Biochemist: The target is dihydrodipicolinate reductase from Nitratireductor sp.

Its sequence is: MWIIRVLTFWLLGTSSLMAAALSEPEMRTVLSGNSIISPDFGCVYYDPSGKSVSVIRSGEKFDGRWIIKDGLYYSNGQCGLTGCTLDGEWPSFTFNRTDGGYTQPVIVIKGNYCEKDGIVS

The starting nanobody, numbered sequentially along the chain, is: QVQLQESGGGLVQAGGSLRLSCAASGRTDSINSIGWFRKAPGKEREFVAAINWSSGGIYYADSVKGRFAFSRDNAKNTVYLQMNSLKPEDTAVYYCVAKSIIETSSGAIELIDYWGQGTQVTVSS

Structural biologist: All structures and binding effects here are computed predictions, not laboratory measurements.

Biochemist: Does I101L compromise binding relative to the starting nanobody?

Structural biologist: Ile101 in CDR3 touches target Arg65, Trp66, Ile67 and Tyr74, and its backbone hydrogen-bonds to Arg65. The design is predicted to match the parent sequence, which stays unchanged. Leucine keeps the hydrogen bond and the Arg65 and Ile67 contacts, trading Trp66 and Tyr74 for Ser75. Either aliphatic shape seems to fit.

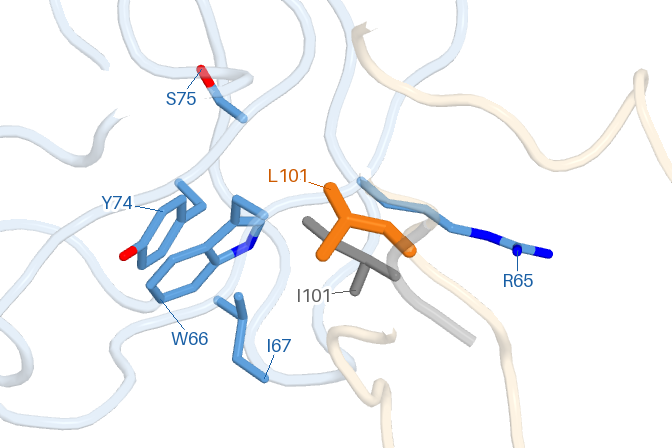
I101L, with the old side chain gray, the new one orange, and target Arg65, Trp66, Ile67, Tyr74 and Ser75 blue. These views use one predicted model apiece and draw its polar contacts as dashes; the text follows the consensus of the predictions, so the two can differ.

Biochemist: What is the impact of S54I on binding strength?

Structural biologist: Ser54 in CDR2 only grazes target Asp63 and Asn76. Predicted strength is essentially unaffected, so serine stays. Isoleucine just brushes Asn76, probably too peripherally to bury its hydrophobic surface.

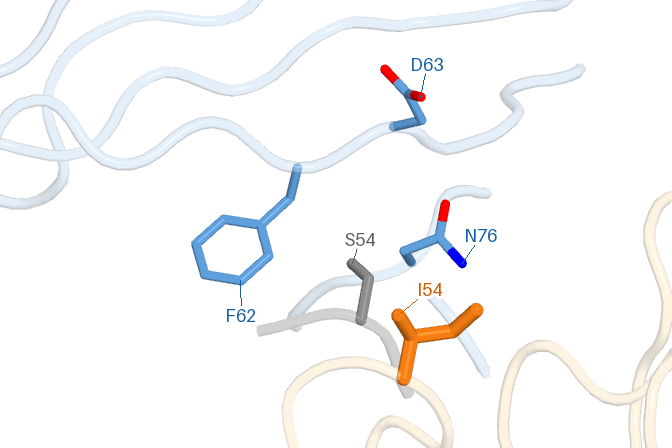
S54I beside target Phe62, Asp63 and Asn76.

Biochemist: Do N32Q and I101E together give the target a stronger partner?

Structural biologist: Asn32 in CDR1 hydrogen-bonds to target Asn76, while binder Ile101 covers the patch around target Ile67. The prediction is a weaker partner, and both are dropped. Glutamine hardly reaches Asn76. Glutamate forms a salt bridge with target Arg65 but loses the backbone hydrogen bond and the contacts with Trp66, Ile67 and Tyr74. A charge may poorly repay that packing, though either replacement could be responsible.

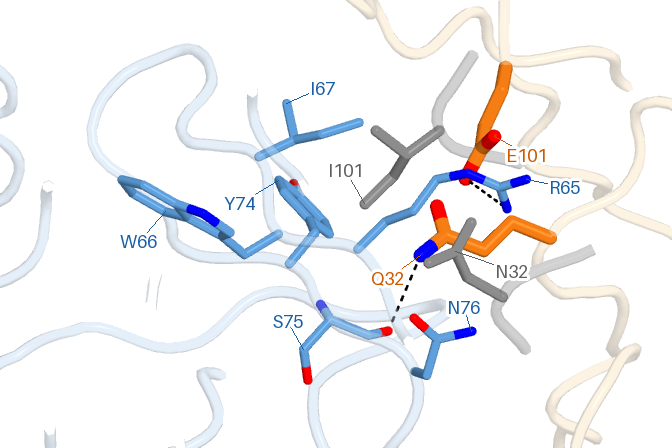
I101E and N32Q with target Arg65, Trp66, Ile67, Tyr74, Ser75 and Asn76.

Biochemist: Does K99I improve complementarity?

Structural biologist: Lys99 in CDR3 lies against target Tyr74 and Leu81. Modelled binding worsens, so lysine stays. Isoleucine touches only Leu81, suggesting that this position needs lysine's longer, more flexible reach.

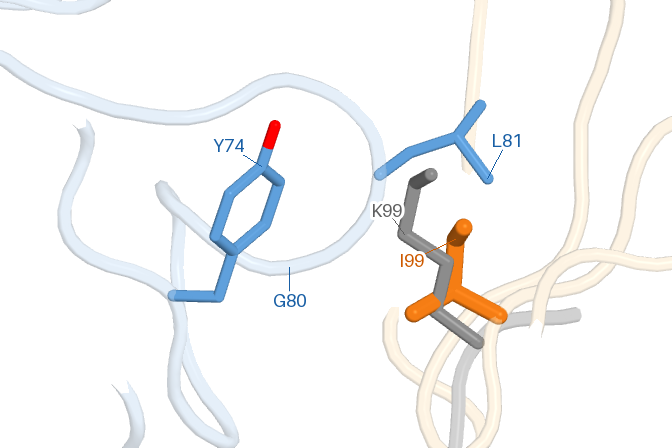
K99I with target Tyr74, Gly80 and Leu81.

Biochemist: Is the interaction likely to be reinforced by S30A with L111F?

Structural biologist: Ser30 in CDR1 has no stable target contact, whereas Leu111 in CDR3 rests on target Ile67, Lys69 and Tyr74. The interaction is predicted to be undermined, and neither is kept. Phenylalanine touches the same residues, and new polar contacts appear elsewhere, but binder Ile101 loses Tyr74. The ring may crowd its neighbour, although its effect isn't separated from that of S30A.

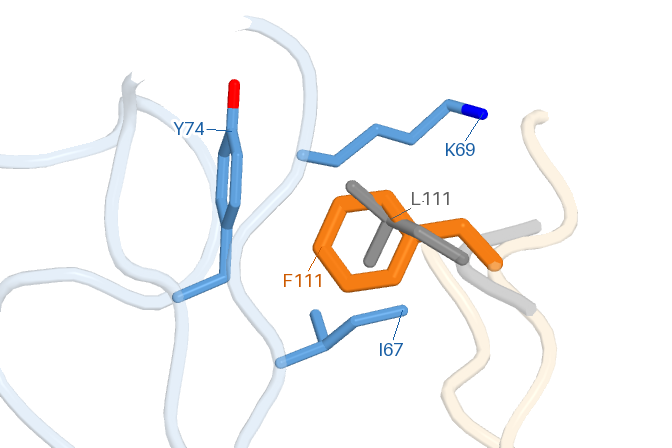
L111F against target Ile67, Lys69 and Tyr74.

Biochemist: Does Y59G with L111F retain, exceed or fall short of the parent sequence's binding?

Structural biologist: Tyr59 in CDR2 hydrogen-bonds to the target backbone at Gly77 and Leu81 and touches Gly77 and Gln78; binder Leu111 sits as before. Predicted binding falls far short, and both are discarded. No reliable bound arrangement emerges, so there are no new contacts to interpret. Since the other L111F design still docks, I suspect glycine, which removes the side chain entirely and may loosen the backbone, but it isn't tested alone.

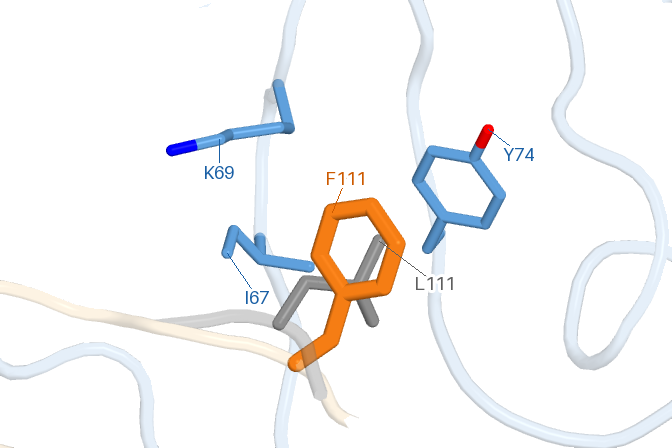
L111F in the design that also carries Y59G, with target Ile67, Lys69 and Tyr74.

Biochemist: Does S33D with I101L compromise binding?

Structural biologist: Ser33 in CDR1 contacts target Gly80 and Leu81, and binder Ile101 lies on target Arg65, Trp66, Ile67 and Tyr74. The pair is a predicted improvement, and this design becomes the parent sequence. Aspartate keeps serine's contacts, and leucine settles as it does alone. Binder Asn32 gains a hydrogen bond to the backbone of target Ser75, while binder Asn52 loses one to target Asn76. Because I101L alone is neutral and also produces the Ser75 bond, the gain probably depends on Asp33, though the contacts don't show why.

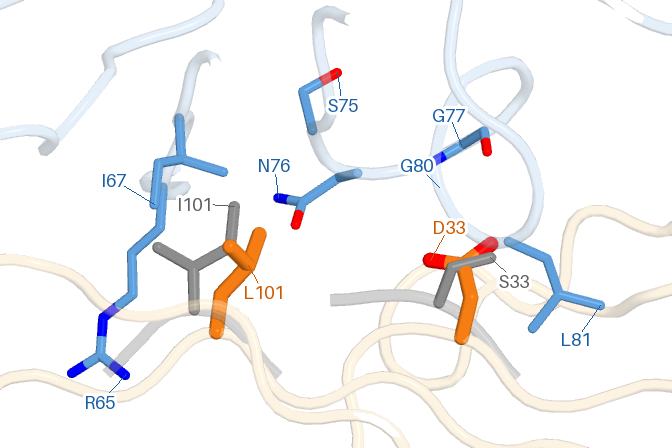
I101L and S33D with target Arg65, Ile67, Ser75, Gly80 and Leu81 among the residues drawn.

Biochemist: How does Y59V affect binding strength?

Structural biologist: Binder Tyr59 engages the target loop at Gly77, Gln78 and Leu81. Computed strength is about the same, and tyrosine stays. Valine touches target Asp99 and Gly101 instead, while binder Phe47 and Val97 lose Leu81. The new packing may offset those losses, so tyrosine's hydrogen bonds appear dispensable.

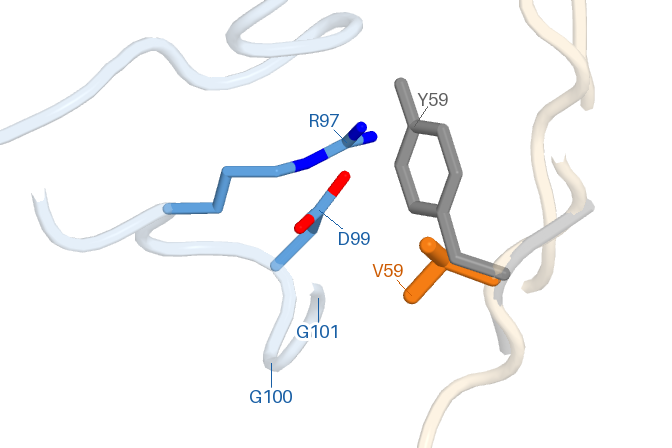
Y59V, with the old binder overlaid on the new pose, near target Arg97, Asp99, Gly100 and Gly101.

Biochemist: Does A108R make the nanobody a stronger partner?

Structural biologist: Ala108 in CDR3 has no lasting contact with the target. The prediction is an equivalent partner, so alanine remains. Arginine finds no steady contact either, which presumably leaves its charge with little to do.

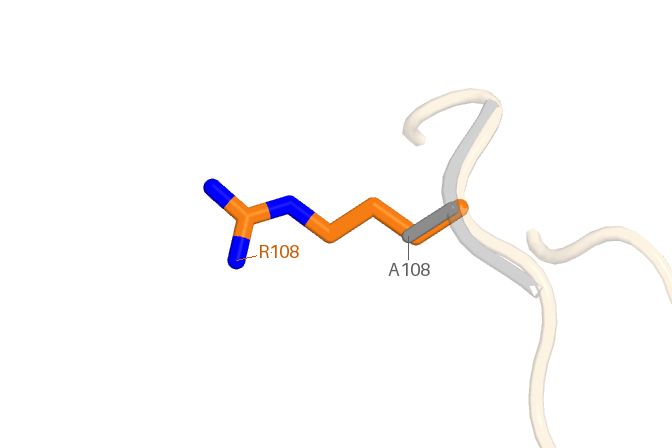
A108R, with no target residue close enough to be drawn.

Biochemist: Do N32D and W53L improve complementarity?

Structural biologist: Binder Asn32 hydrogen-bonds to the backbone of target Ser75, while Trp53 in CDR2 makes no consistent contact. Predicted binding improves, and both enter the parent sequence. Asp32 forms a salt bridge with target Arg65 and touches Asn76; Leu53 stays disengaged. Binder Asn52 regains its bond to Asn76, and binder Tyr59 shifts from target Gly77 toward Arg97 and Tyr102. Pairing an acid with Arg65 is a plausible reason, but neither replacement is isolated.

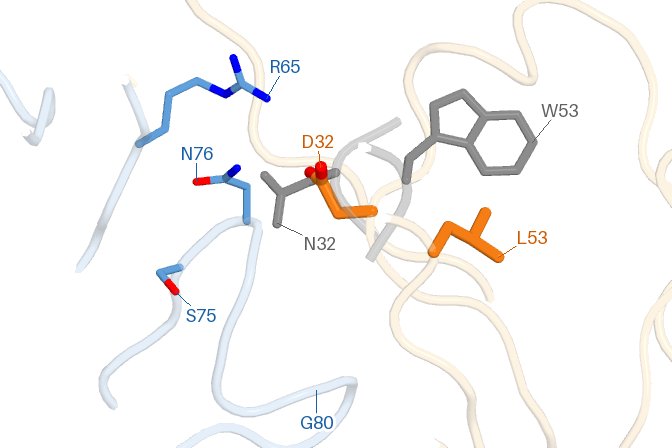
N32D and W53L with target Arg65, Ser75, Asn76 and Gly80.

Biochemist: Are A50Q and E103Y likely to reinforce the interaction?

Structural biologist: Ala50 in CDR2 touches target Leu81, and Glu103 in CDR3 now has a salt bridge with target Lys51. The pair is expected to undermine it and is set aside. Glutamine adds contact with target Gly80 and hydrogen bonds to Arg97 and the Leu81 backbone. Tyrosine leans on target Lys51 and Arg65 but cannot form the salt bridge. Losing that charge pair, or burying a larger polar group beside Leu81, may outweigh the extra contacts.

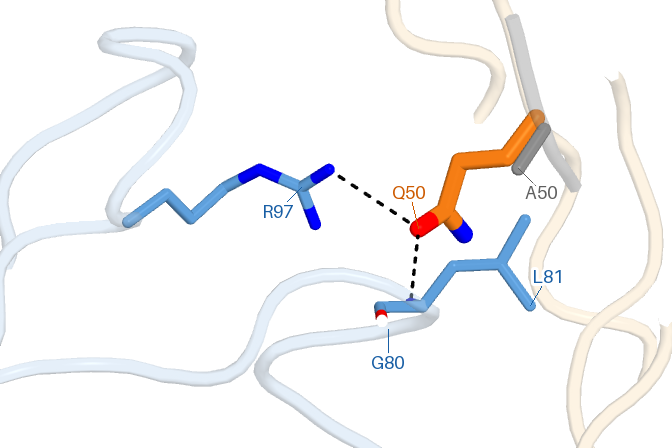
A50Q with target Gly80, Leu81 and Arg97.

Biochemist: Does the reversal L101I retain, exceed or fall short of the parent sequence's binding?

Structural biologist: Binder Leu101 now touches target Arg65, Trp66, Ile67, Tyr74 and Ser75. Binding is predicted to be retained, and leucine stays. Isoleucine keeps all but Trp66, along with the backbone hydrogen bond to Arg65, again suggesting that the two are interchangeable here.

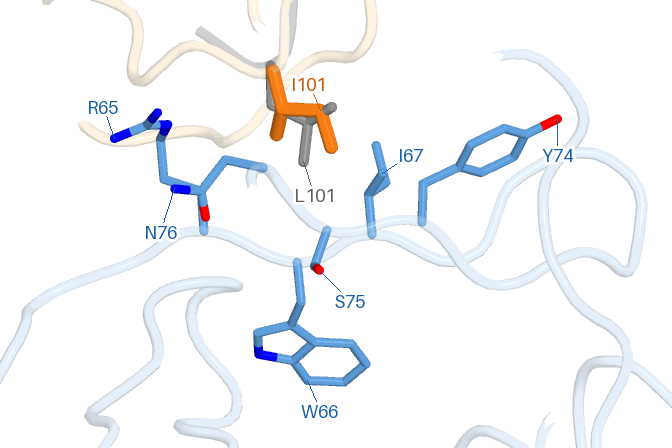
L101I with target Arg65, Trp66, Ile67, Tyr74, Ser75 and Asn76.

Biochemist: Does S54D compromise binding?

Structural biologist: Binder Ser54 skims target Asn76 and Gly77. Modelled binding matches the parent sequence, so serine remains. Aspartate makes the same glancing contacts, and this edge position seems as indifferent to an acid as to isoleucine.

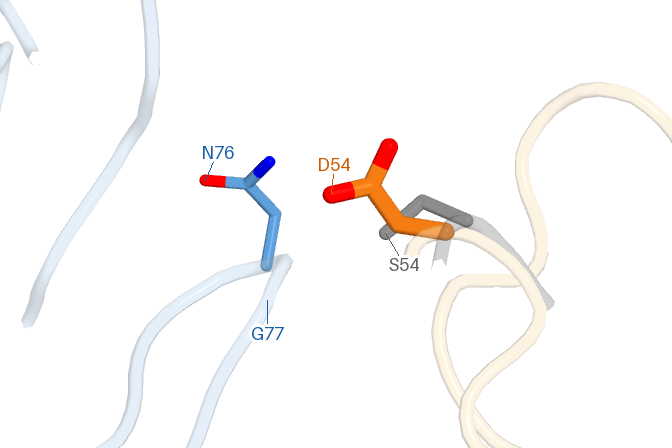
S54D beside target Asn76 and Gly77.

Biochemist: What does D113F do to binding strength?

Structural biologist: Asp113 in CDR3 has no stable partner on the target. Predicted strength increases, and the replacement joins the parent sequence. Phenylalanine settles against target Tyr74 and Leu81, while binder Lys99 moves from those residues to target Gly80. The ring probably buries hydrophobic surface that a short, charged side chain cannot.

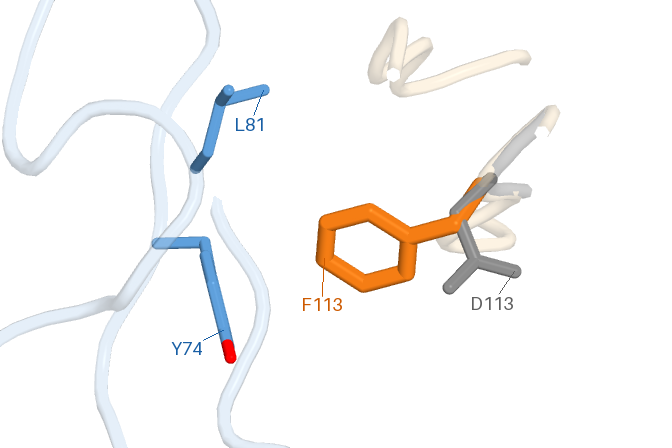
D113F with target Tyr74 and Leu81.

Biochemist: Does L111I give the target a stronger partner?

Structural biologist: Binder Leu111 contacts target Ile67, Lys69 and Tyr74. The computed result is an equivalent partner, so leucine is kept. Isoleucine preserves those contacts, probably because its size and hydrophobicity are so similar.

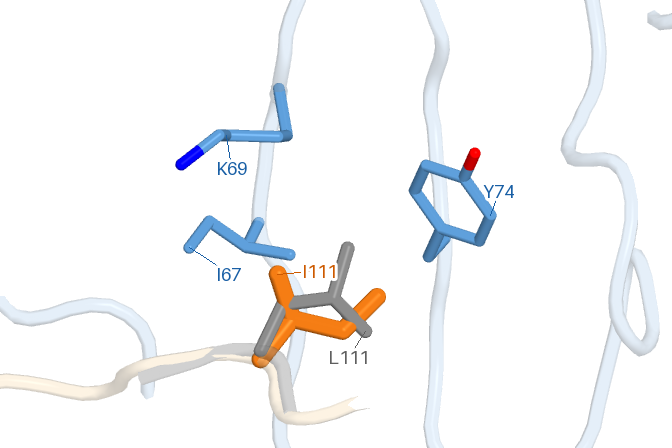
L111I against target Ile67, Lys69 and Tyr74.

Biochemist: Which design is best overall?

Structural biologist: The one carrying N32D, S33D, W53L, I101L and D113F. It is predicted to bind far better than the starting nanobody, with a confidently modelled interface.

Its sequence is: QVQLQESGGGLVQAGGSLRLSCAASGRTDSIDDIGWFRKAPGKEREFVAAINLSSGGIYYADSVKGRFAFSRDNAKNTVYLQMNSLKPEDTAVYYCVAKSLIETSSGAIELIFYWGQGTQVTVSS

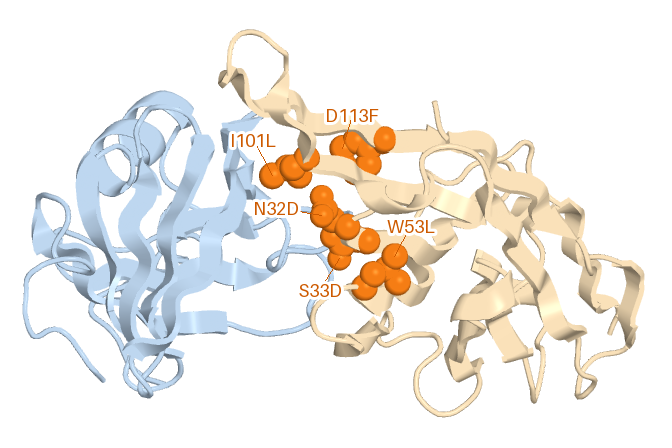
The whole final complex, with the target pale blue, the binder pale orange and side chains that differ from the start as orange spheres.

Biochemist: What does this target want from a binder?

Structural biologist: The predictions favor hydrophobic cover over target Ile67, Tyr74 and Leu81. On the binder, that means leucine or isoleucine at 101 and 111 and phenylalanine at 113, the only replacement that gives a predicted gain on its own. Binder Phe37 and Ala50 add to the packing around Leu81. Lysine is preferred to isoleucine at binder position 99, where it ends up hydrogen-bonding to the target backbone at Ser75 and Gly80, while binder Asn52 does so at Asn76.

Around that core, they favor acids. Binder Glu103 pairs with target Lys51, and aspartates at binder positions 32 and 33 both arrive in improved designs, although the salt bridge from Asp32 to target Arg65 is absent from the final model. Binder position 59 accepts tyrosine or valine, and the replacements at 54 and 108 make little difference.

The predictions argue against the binder combinations of Gln32 with Glu101, Gln50 with Tyr103, and Phe111 with Ala30 or, above all, with Gly59, though blame within each pair is unresolved. They favor extending the hydrophobic cover while preserving existing packing and charge pairs, since an added hydrogen bond or salt bridge does not guarantee a better design.